# Editing a minibinder against a Chryseobacterium response regulator

The target, from a Chryseobacterium LytR/AlgR family transcription factor: MKSSGQRHRIDFNEILYVESIKDYVNIRTENEEFIVLDTLKSMEIQLSERFVRIHKFFIVNLDKIKSIGAKKVNFPGYEIPIGESYRAGLLDRLK

The starting 86-residue binder: MPPLKMDVERIDENVLLIRVRVEDLSNLEKVIKELREKMKKMAKEYGVKDKERVEDVFEVLARVIKKVPPGFIIFVLMPVNDSSSQ

In silico complex, binder last:
């Protein structure tokens, strides 16, 4: 079956956020989760400019953010923490 | 009815594709226990020798499962070393 998940392919436009867990990254889309042996540093190089690192362990897609709280970024049904040192950079990207 | 389903497919000589769907999150401890059992069974069936890698994948899956709504499909690309165990 041909889709964004042609077994190993992920459309960047569908990604909500990427989380680092141990030696793996967890790539979250609207309906699916992909766990791959990779690093956030590598993911930052691969992902488009629409993605921003907001925490030591999280990269988010600016186009998918629902709202921003004091210490968290909200997606429909999900919350991702903002590292304090990352907050200013995140807010600059939202302007 | 089991709280999660897991399917495994070898997509090439060095990689297993693991698909996990959580059917019922009402008893998270039962879900995690079922996941561990299925991971052990998969490792035996596919001759996965690196027990630490299996444990690492299990731990990552367990963390992700706690955050997904029921009905989400979780895909894992797990590298494996083929070894002739016989």
């Amino acid at each position: 079956m041909k889709s964004s998940g042609q077994r190993h392919r992920i459309d960047f436009n569908e990604i909500l956020y990427v989380e680092s867990i141990k030696d793996y990254v967890n790539i979250r889309t609207e309906n699916e989760e992909f766990i791959v042996l990779d690093t956030l540093k590598s993911m930052e190089i691969q992902l488009s400019e629409r993605f921003v690192r907001i925490h030591k362990f999280f990269i988010v897609n600016l186009d998918k953010i629902k709202s921003i709280g004091a210490k968290k970024v909200n997606f429909p049904g999900y919350e991702i923490p903002i590292g304090e040192s990352y907050r200013a950079g995140l807010l600059d990207r939202l302007k | 009815m089991p709280p999660l389903k897991m399917d495994v497919e070898r997509i090439d000589e060095n990689v297993l594709l693991i698909r996990v769907r959580v059917e019922d999150l009402s008893n998270l401890e039962k879900v995690i226990k079922e996941l561990r059992e299925k991971m052990k069974k998969m490792a035996k069936e596919y001759g996965v020798k690196d027990k630490e890698r299996v444990e690492d994948v299990f731990e990552v899956l367990a963390r992700v499962i706690k955050k997904v709504p029921p009905g989400f499909i979780i895909f894992v690309l797990m590298p494996v070393n083929d070894s002739s165990s016989q």

The site is a patch of target strands and loops, with Ile21, Tyr24 and Ile35 at its centre and Glu19, Lys22 and Arg28 around the rim. The binder lays helix 2 across this patch and pairs strand 3 with the backbone of target Glu33 and Ile35.

Every structure and binding effect here is computed, not measured. Each round edits the template, the best binder so far.

## Round 1: K67N

Under K67N, predicted affinity holds steady. Lys67 on helix 2 forms a salt bridge with target Glu19, whereas Asn only grazes target Arg28 and Tyr78. Binder Arg63 takes over the bridge, which may cover the loss. The template stands.

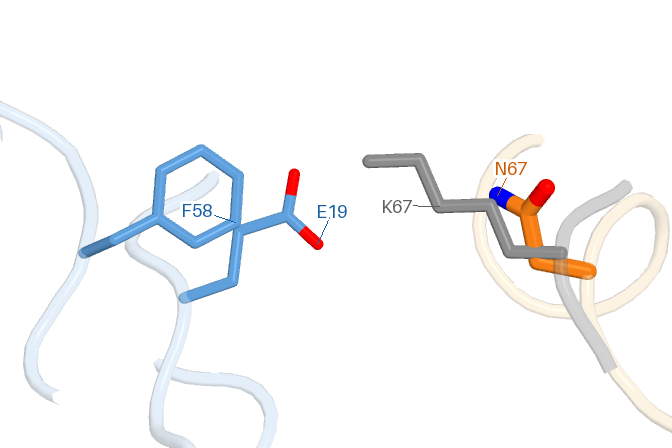
K67N beside target Glu19 and Phe58, with the old side chain gray, the new one orange and target residues blue. These views use one predicted model apiece and draw its polar contacts as dashes; the discussion ignores those that don't recur across predictions.

## Round 2: V60Y + P69M

Where V60Y + P69M is made, modelled affinity falls sharply, and no reliable pose emerges. Helix residue Val60 nestles among target Ile21, Lys22, Tyr24 and Ile35, while loop residue Pro69 hardly reaches the target. Tyr may be too big for that hollow, though losing the proline could also matter. Neither is kept.

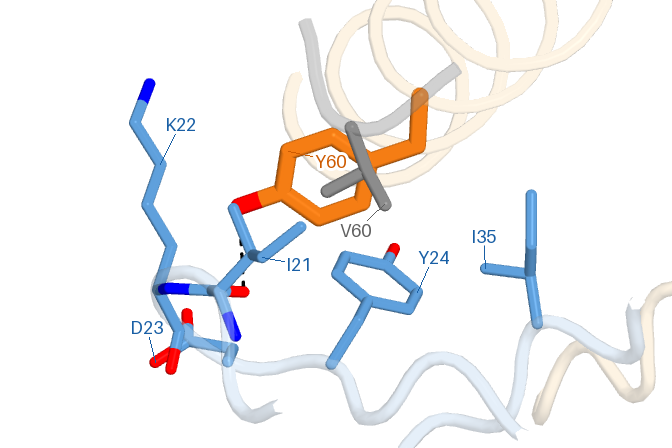
V60Y with target Ile21, Lys22, Tyr24 and Ile35.

## Round 3: D56E

Given D56E, computed binding stays level. On helix 2, Glu trades Asp56's salt bridge with target Lys22 for a hydrogen bond to target Tyr24, and remains near the like-charged target Asp23. Binder Val60 also loses touch with Lys22. The exchange looks even, and Asp stays.

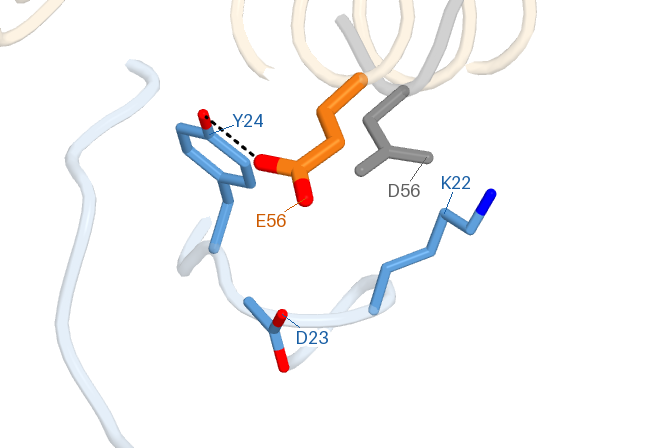
D56E with target Lys22, Asp23 and Tyr24.

## Round 4: D56F + F75R

The pair D56F + F75R greatly weakens predicted affinity, leaving the placement uncertain. Phe cannot replace Asp56's bridge to target Lys22, and Arg puts a charge where strand residue Phe75 lay against target Glu32 and Phe34. Either could be responsible, and both are discarded.

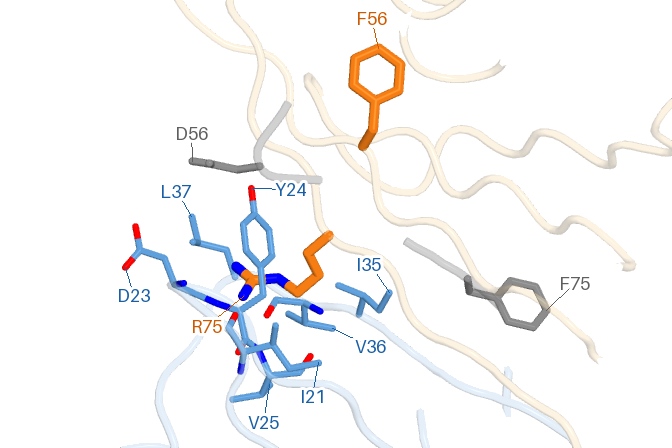
D56F + F75R laid onto the template's pose, near target Asp23, Tyr24 and Ile35.

## Round 5: E59D + F72Y

Under E59D + F72Y, expected affinity is about the same. The shorter acid on helix 2 still pairs with target Lys22. At the start of strand 3, Phe72 rests against target Arg28, Glu30, Asn31 and Glu32; Tyr keeps the Asn31 contact and hydrogen-bonds to the Glu30 backbone. The template is unchanged.

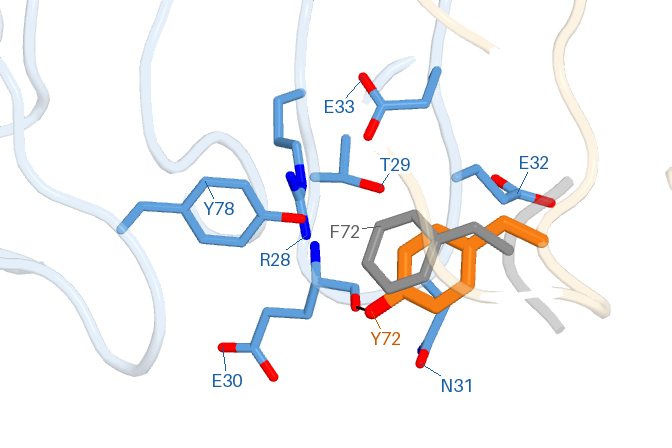
F72Y with target Arg28, Glu30, Asn31 and Glu32.

## Round 6: E59R + V64G + V68L + P79I

With E59R + V64G + V68L + P79I, predicted affinity plunges and the complex is poorly defined. Arg59 would face target Lys22 with a like charge, and Gly removes Val64's packing on target Asn26, Glu33 and Ile35. Val68 and Pro79 had touched target Glu33 and Leu37, respectively. Blame cannot be apportioned, and all are dropped.

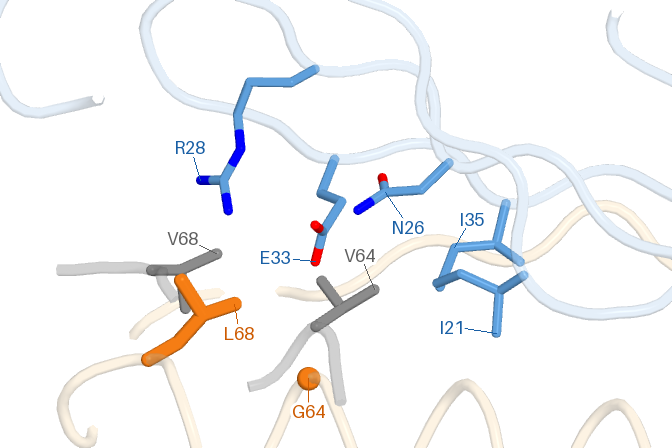
V64G and V68L with target Asn26, Arg28, Glu33 and Ile35.

## Round 7: R53F

Computed binding, given R53F, drops, and the pose becomes unreliable. Arg53 on helix 2 only brushes target Tyr24, so its contacts do not explain the loss. Arg stays.

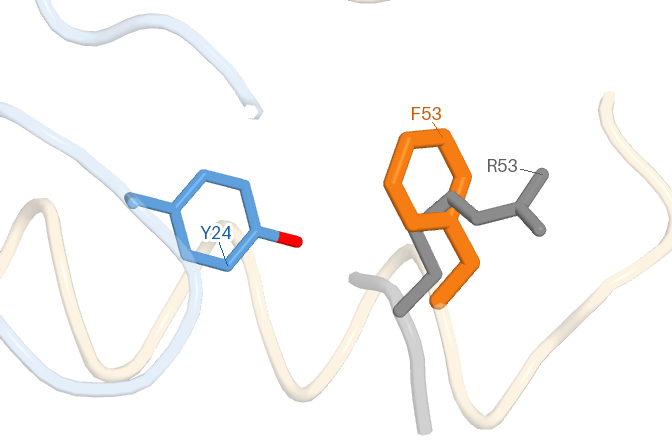
R53F beside target Tyr24.

## Round 8: E59N + L77A

The edits E59N + L77A weaken predicted affinity. Neutral Asn gives up Glu59's bridge to target Lys22, while Ala77 keeps the strand's backbone bond to target Ile35. Binder Asp56 and Val60 also lose Lys22, and Val64 loses target Asn26. A loosened helix is a plausible cause, but the smaller strand residue may contribute. Neither carries forward.

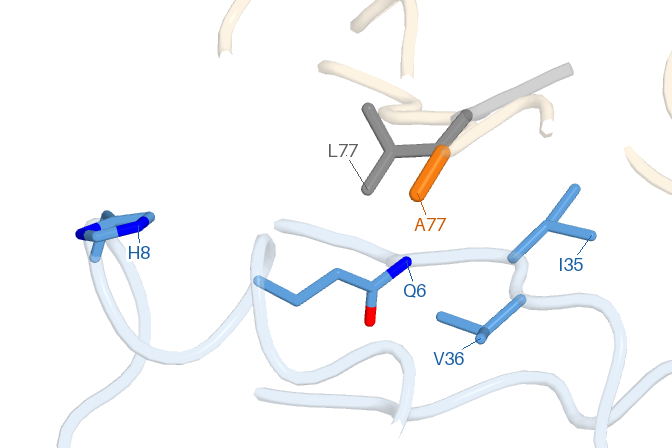
L77A with target Gln6, His8, Ile35 and Val36.

## Round 9: L61F + R63V + V64L + V76F

Under L61F + R63V + V64L + V76F, modelled affinity goes down steeply, with no dependable binding mode. Leu61, Val64 and Val76 all meet target Ile35, so enlarging them together probably crowds it. Val would also shorten Arg63's reach toward target Ile21. The set is discarded.

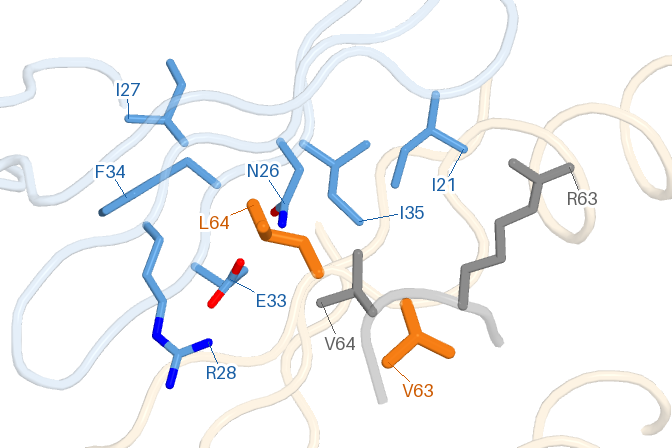
V64L and R63V laid onto the template's pose, with target Ile21, Asn26, Glu33 and Ile35.

## Round 10: L61G

Where L61G is made, predicted affinity falls heavily and the binder finds no clear position. Gly strips away the side chain touching target Ile35. It is also a poor helix former, so the damage may lie in the binder's own fold. Leu stays.

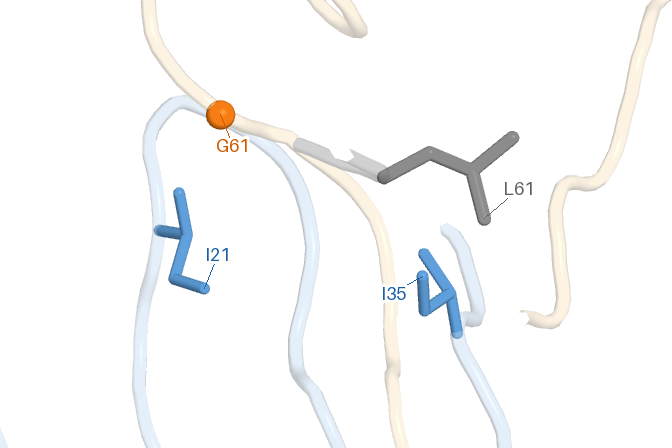
L61G laid onto the template's pose, with target Ile21 and Ile35.

## Round 11: L61M + R63Q + V64A + F75Y

Given L61M + R63Q + V64A + F75Y, expected binding drops a long way, and the pose is unresolved. The helix edits alter residues that cover target Ile21 and Ile35, while Tyr75 adds a hydroxyl to the ring beside target Glu32 and Phe34. Modest disturbances may add up here, but none is isolated and none is kept.

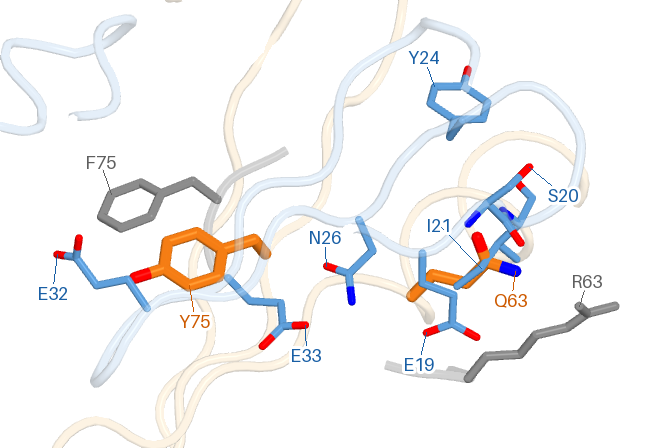
F75Y and R63Q laid onto the template's pose, with target Glu19, Ile21, Glu32 and Glu33.

## Round 12: F72G

The edit F72G greatly improves predicted affinity. The ring's contacts with the target's Arg28 to Glu32 turn vanish, leaving Gly just grazing Asn31, but binder Ile73 gains a backbone hydrogen bond to that residue. Since Phe and Tyr performed alike, I infer that shedding the ring, or gaining glycine's flexibility, lets the strand pairing extend. This becomes the template.

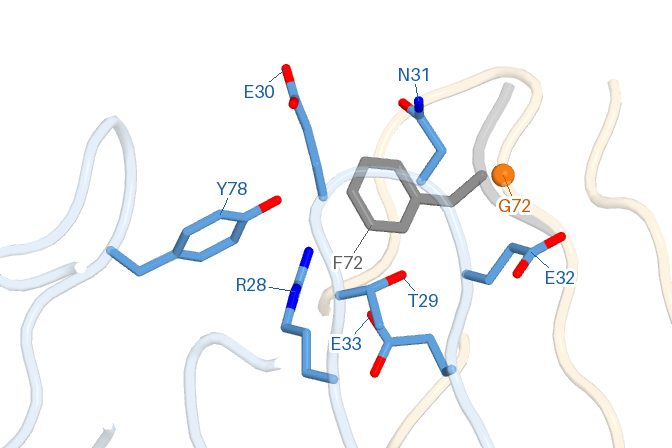
F72G with target Arg28, Glu30, Asn31 and Glu32.

## Round 13: V60I + V76L

Under V60I + V76L, computed affinity holds steady. Ile60 fills the same hollow as Val, and Leu76 still meets target Ile35. Binder Arg63 gains a bridge to target Glu19, while Val57 and Leu61 lose their packing on target Tyr24 and Ile35, respectively. Slightly larger aliphatic residues seem tolerated, but are not adopted.

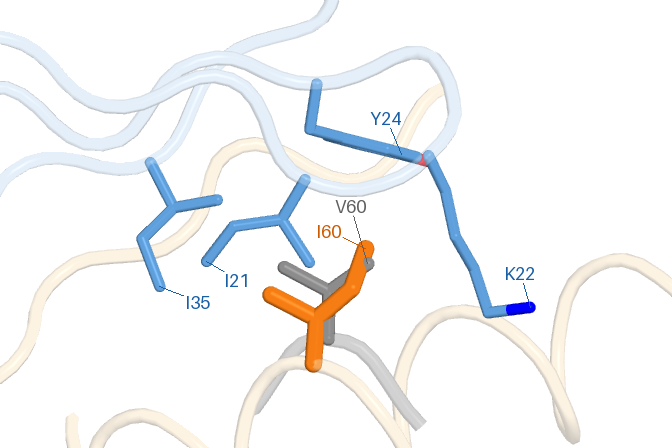
V60I with target Ile21, Lys22, Tyr24 and Ile35.

## Round 14: K67E

Where K67E is made, predicted affinity is preserved. The reversed charge sits unfavorably near target Glu19 but forms a salt bridge with target Arg28, and the backbone bond to that arginine survives. As in round 1, binder Arg63 picks up Glu19, which may explain the tolerance. Lys is retained.

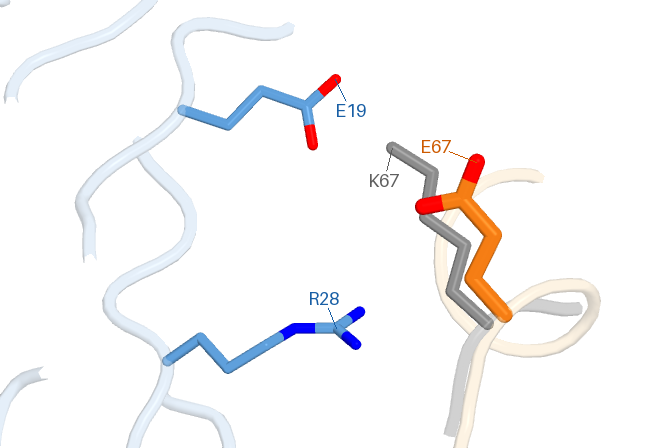
K67E with target Glu19 and Arg28.

## Round 15: V60W + P69L + L77V + P79F

Modelled binding, given V60W + P69L + L77V + P79F, collapses, with no trustworthy pose. Trp is probably too large for Val60's hollow, echoing round 2, although both rounds also replace Pro69. Leu77 and Pro79 had packed against target Val36 and Leu37, so strand changes may contribute. The template stands.

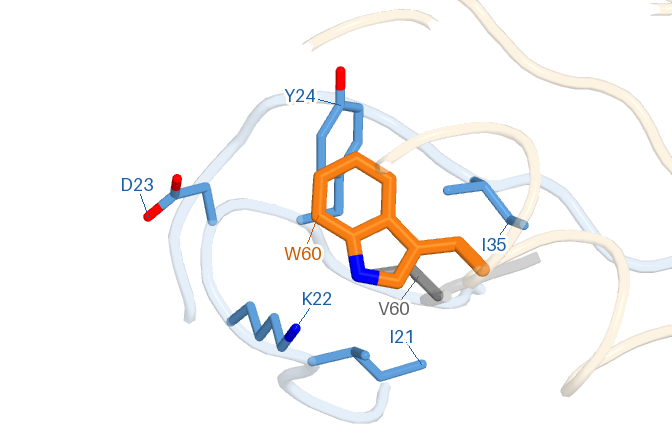
V60W with target Ile21, Lys22, Tyr24 and Ile35.

## Round 16: I73K + V76M

The pair I73K + V76M improves predicted affinity. Lys73 keeps the backbone bonds to target Asn31 and Glu33, and its charge may suit this acidic stretch, though no salt bridge appears. Flexible Met76 reaches target Tyr24 as well as Ile35, while binder Val57 and Leu61 lose their respective packing on those residues. Either edit could supply the gain, and both enter the template.

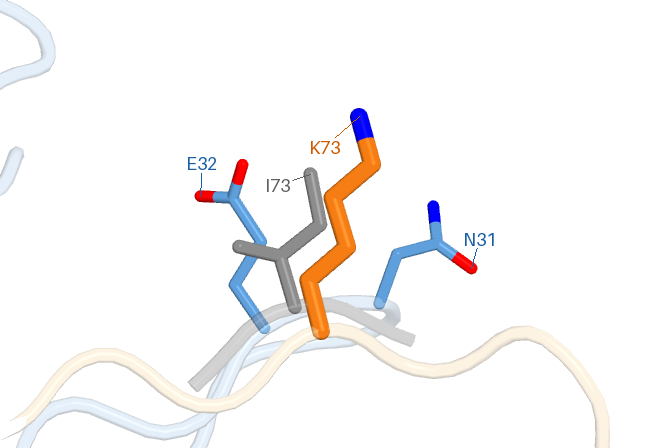
I73K with target Asn31 and Glu32.

## Round 17: V64A + F75Q

Under V64A + F75Q, expected affinity goes down. Ala only skims target Asn26, Glu33 and Ile35, where Val64 fitted closely. Gln75 keeps the backbone bonds and the contact with target Phe34, but cedes target Glu32 to binder Lys73. Thinner packing under the helix is a likely cost, though the edits are not separated. Both are dropped.

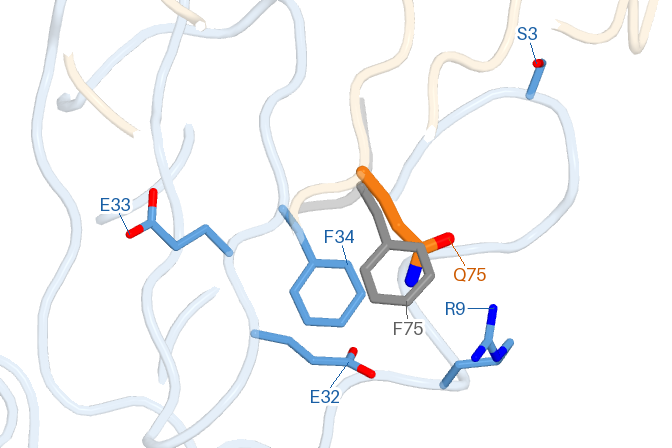
F75Q with target Glu32, Glu33 and Phe34.

## Round 18: I32L + F75T

With I32L + F75T, predicted affinity is essentially unchanged. Binder position 32, on helix 1, makes no lasting target contact. Thr, a good strand former, keeps position 75's backbone bonds and its packing on target Phe34. Its contact with target Glu32 goes, as does binder Lys73's bond to target Asn31. The ring thus looks dispensable, which points toward Ala64 in round 17. The template stays.

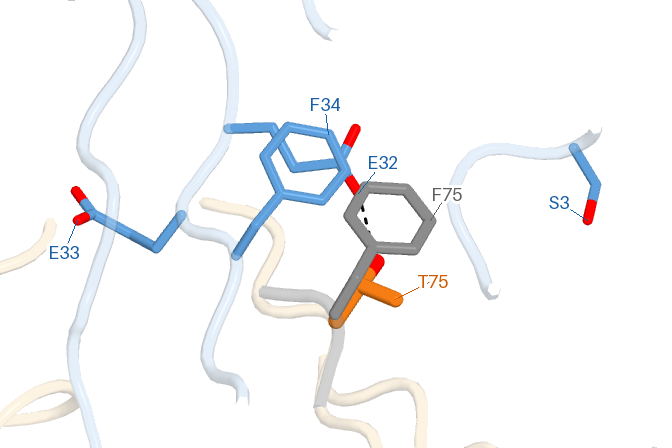
F75T with target Glu32, Glu33 and Phe34.

## Round 19: V15T + V57A + V68A + L77W

Given V15T + V57A + V68A + L77W, computed binding rises. Position 15 on strand 2 stays off the interface, and positions 57 and 68 only graze target Tyr24 and Glu33, before and after. Trp77 keeps Leu's backbone bond and its contact with target Val36, and spreads onto target His8 and Phe34. Binder Pro79 shifts from target Leu37 to Tyr24, and Ile74 loses target Glu33. The broad indole is the likeliest contributor, though it is never tested alone. All four are kept.

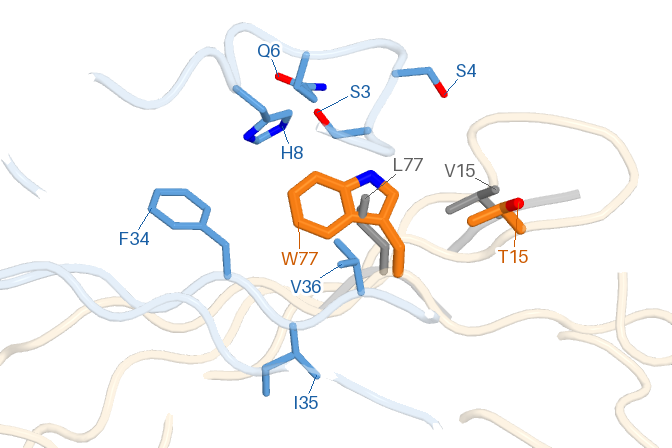
L77W and V15T, with target His8, Phe34, Ile35 and Val36.

## The final design

The best design comes from round 19 and carries V15T + V57A + V68A + F72G + I73K + V76M + L77W. Its modelled interface is confident, and it is predicted to bind far better than the start.

Its sequence: MPPLKMDVERIDENTLLIRVRVEDLSNLEKVIKELREKMKKMAKEYGVKDKERVEDAFEVLARVIKKAPPGGKIFMWMPVNDSSSQ

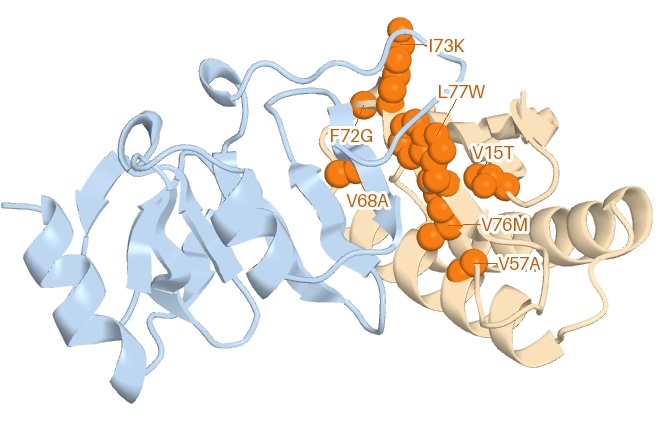
The final complex, with the target pale blue, the binder pale orange and side chains that differ from the start as orange spheres.

## What this target wants

The predictions favor a binder strand, positions 73 to 77, paired with the backbone of target Asn31, Glu33 and Ile35, and entered through Gly72 in preference to an aromatic residue. The best design has Lys73 beside the acidic stretch, Ile74 on target Ile35, Met76 spanning target Tyr24 and Ile35, and Trp77 over target His8, Phe34 and Val36, though those gains come from combined edits. Position 75 accepts Phe or Thr.

On helix 2, they favor compact hydrophobic residues: Val or Ile at 60 and Val at 64, with Leu61 retained, perhaps for the fold. At the rim, Asp or Glu at 59 suits target Lys22, and Arg63 or Lys67 can serve target Glu19. Arg53 is worth keeping, for reasons the contacts do not reveal.

The changes to avoid, on these predictions, are glycine at 61 and, less certainly because they came in combinations, aromatics at 60, shrinking 64, removing the acid at 59, and enlarging several residues around target Ile35 at once.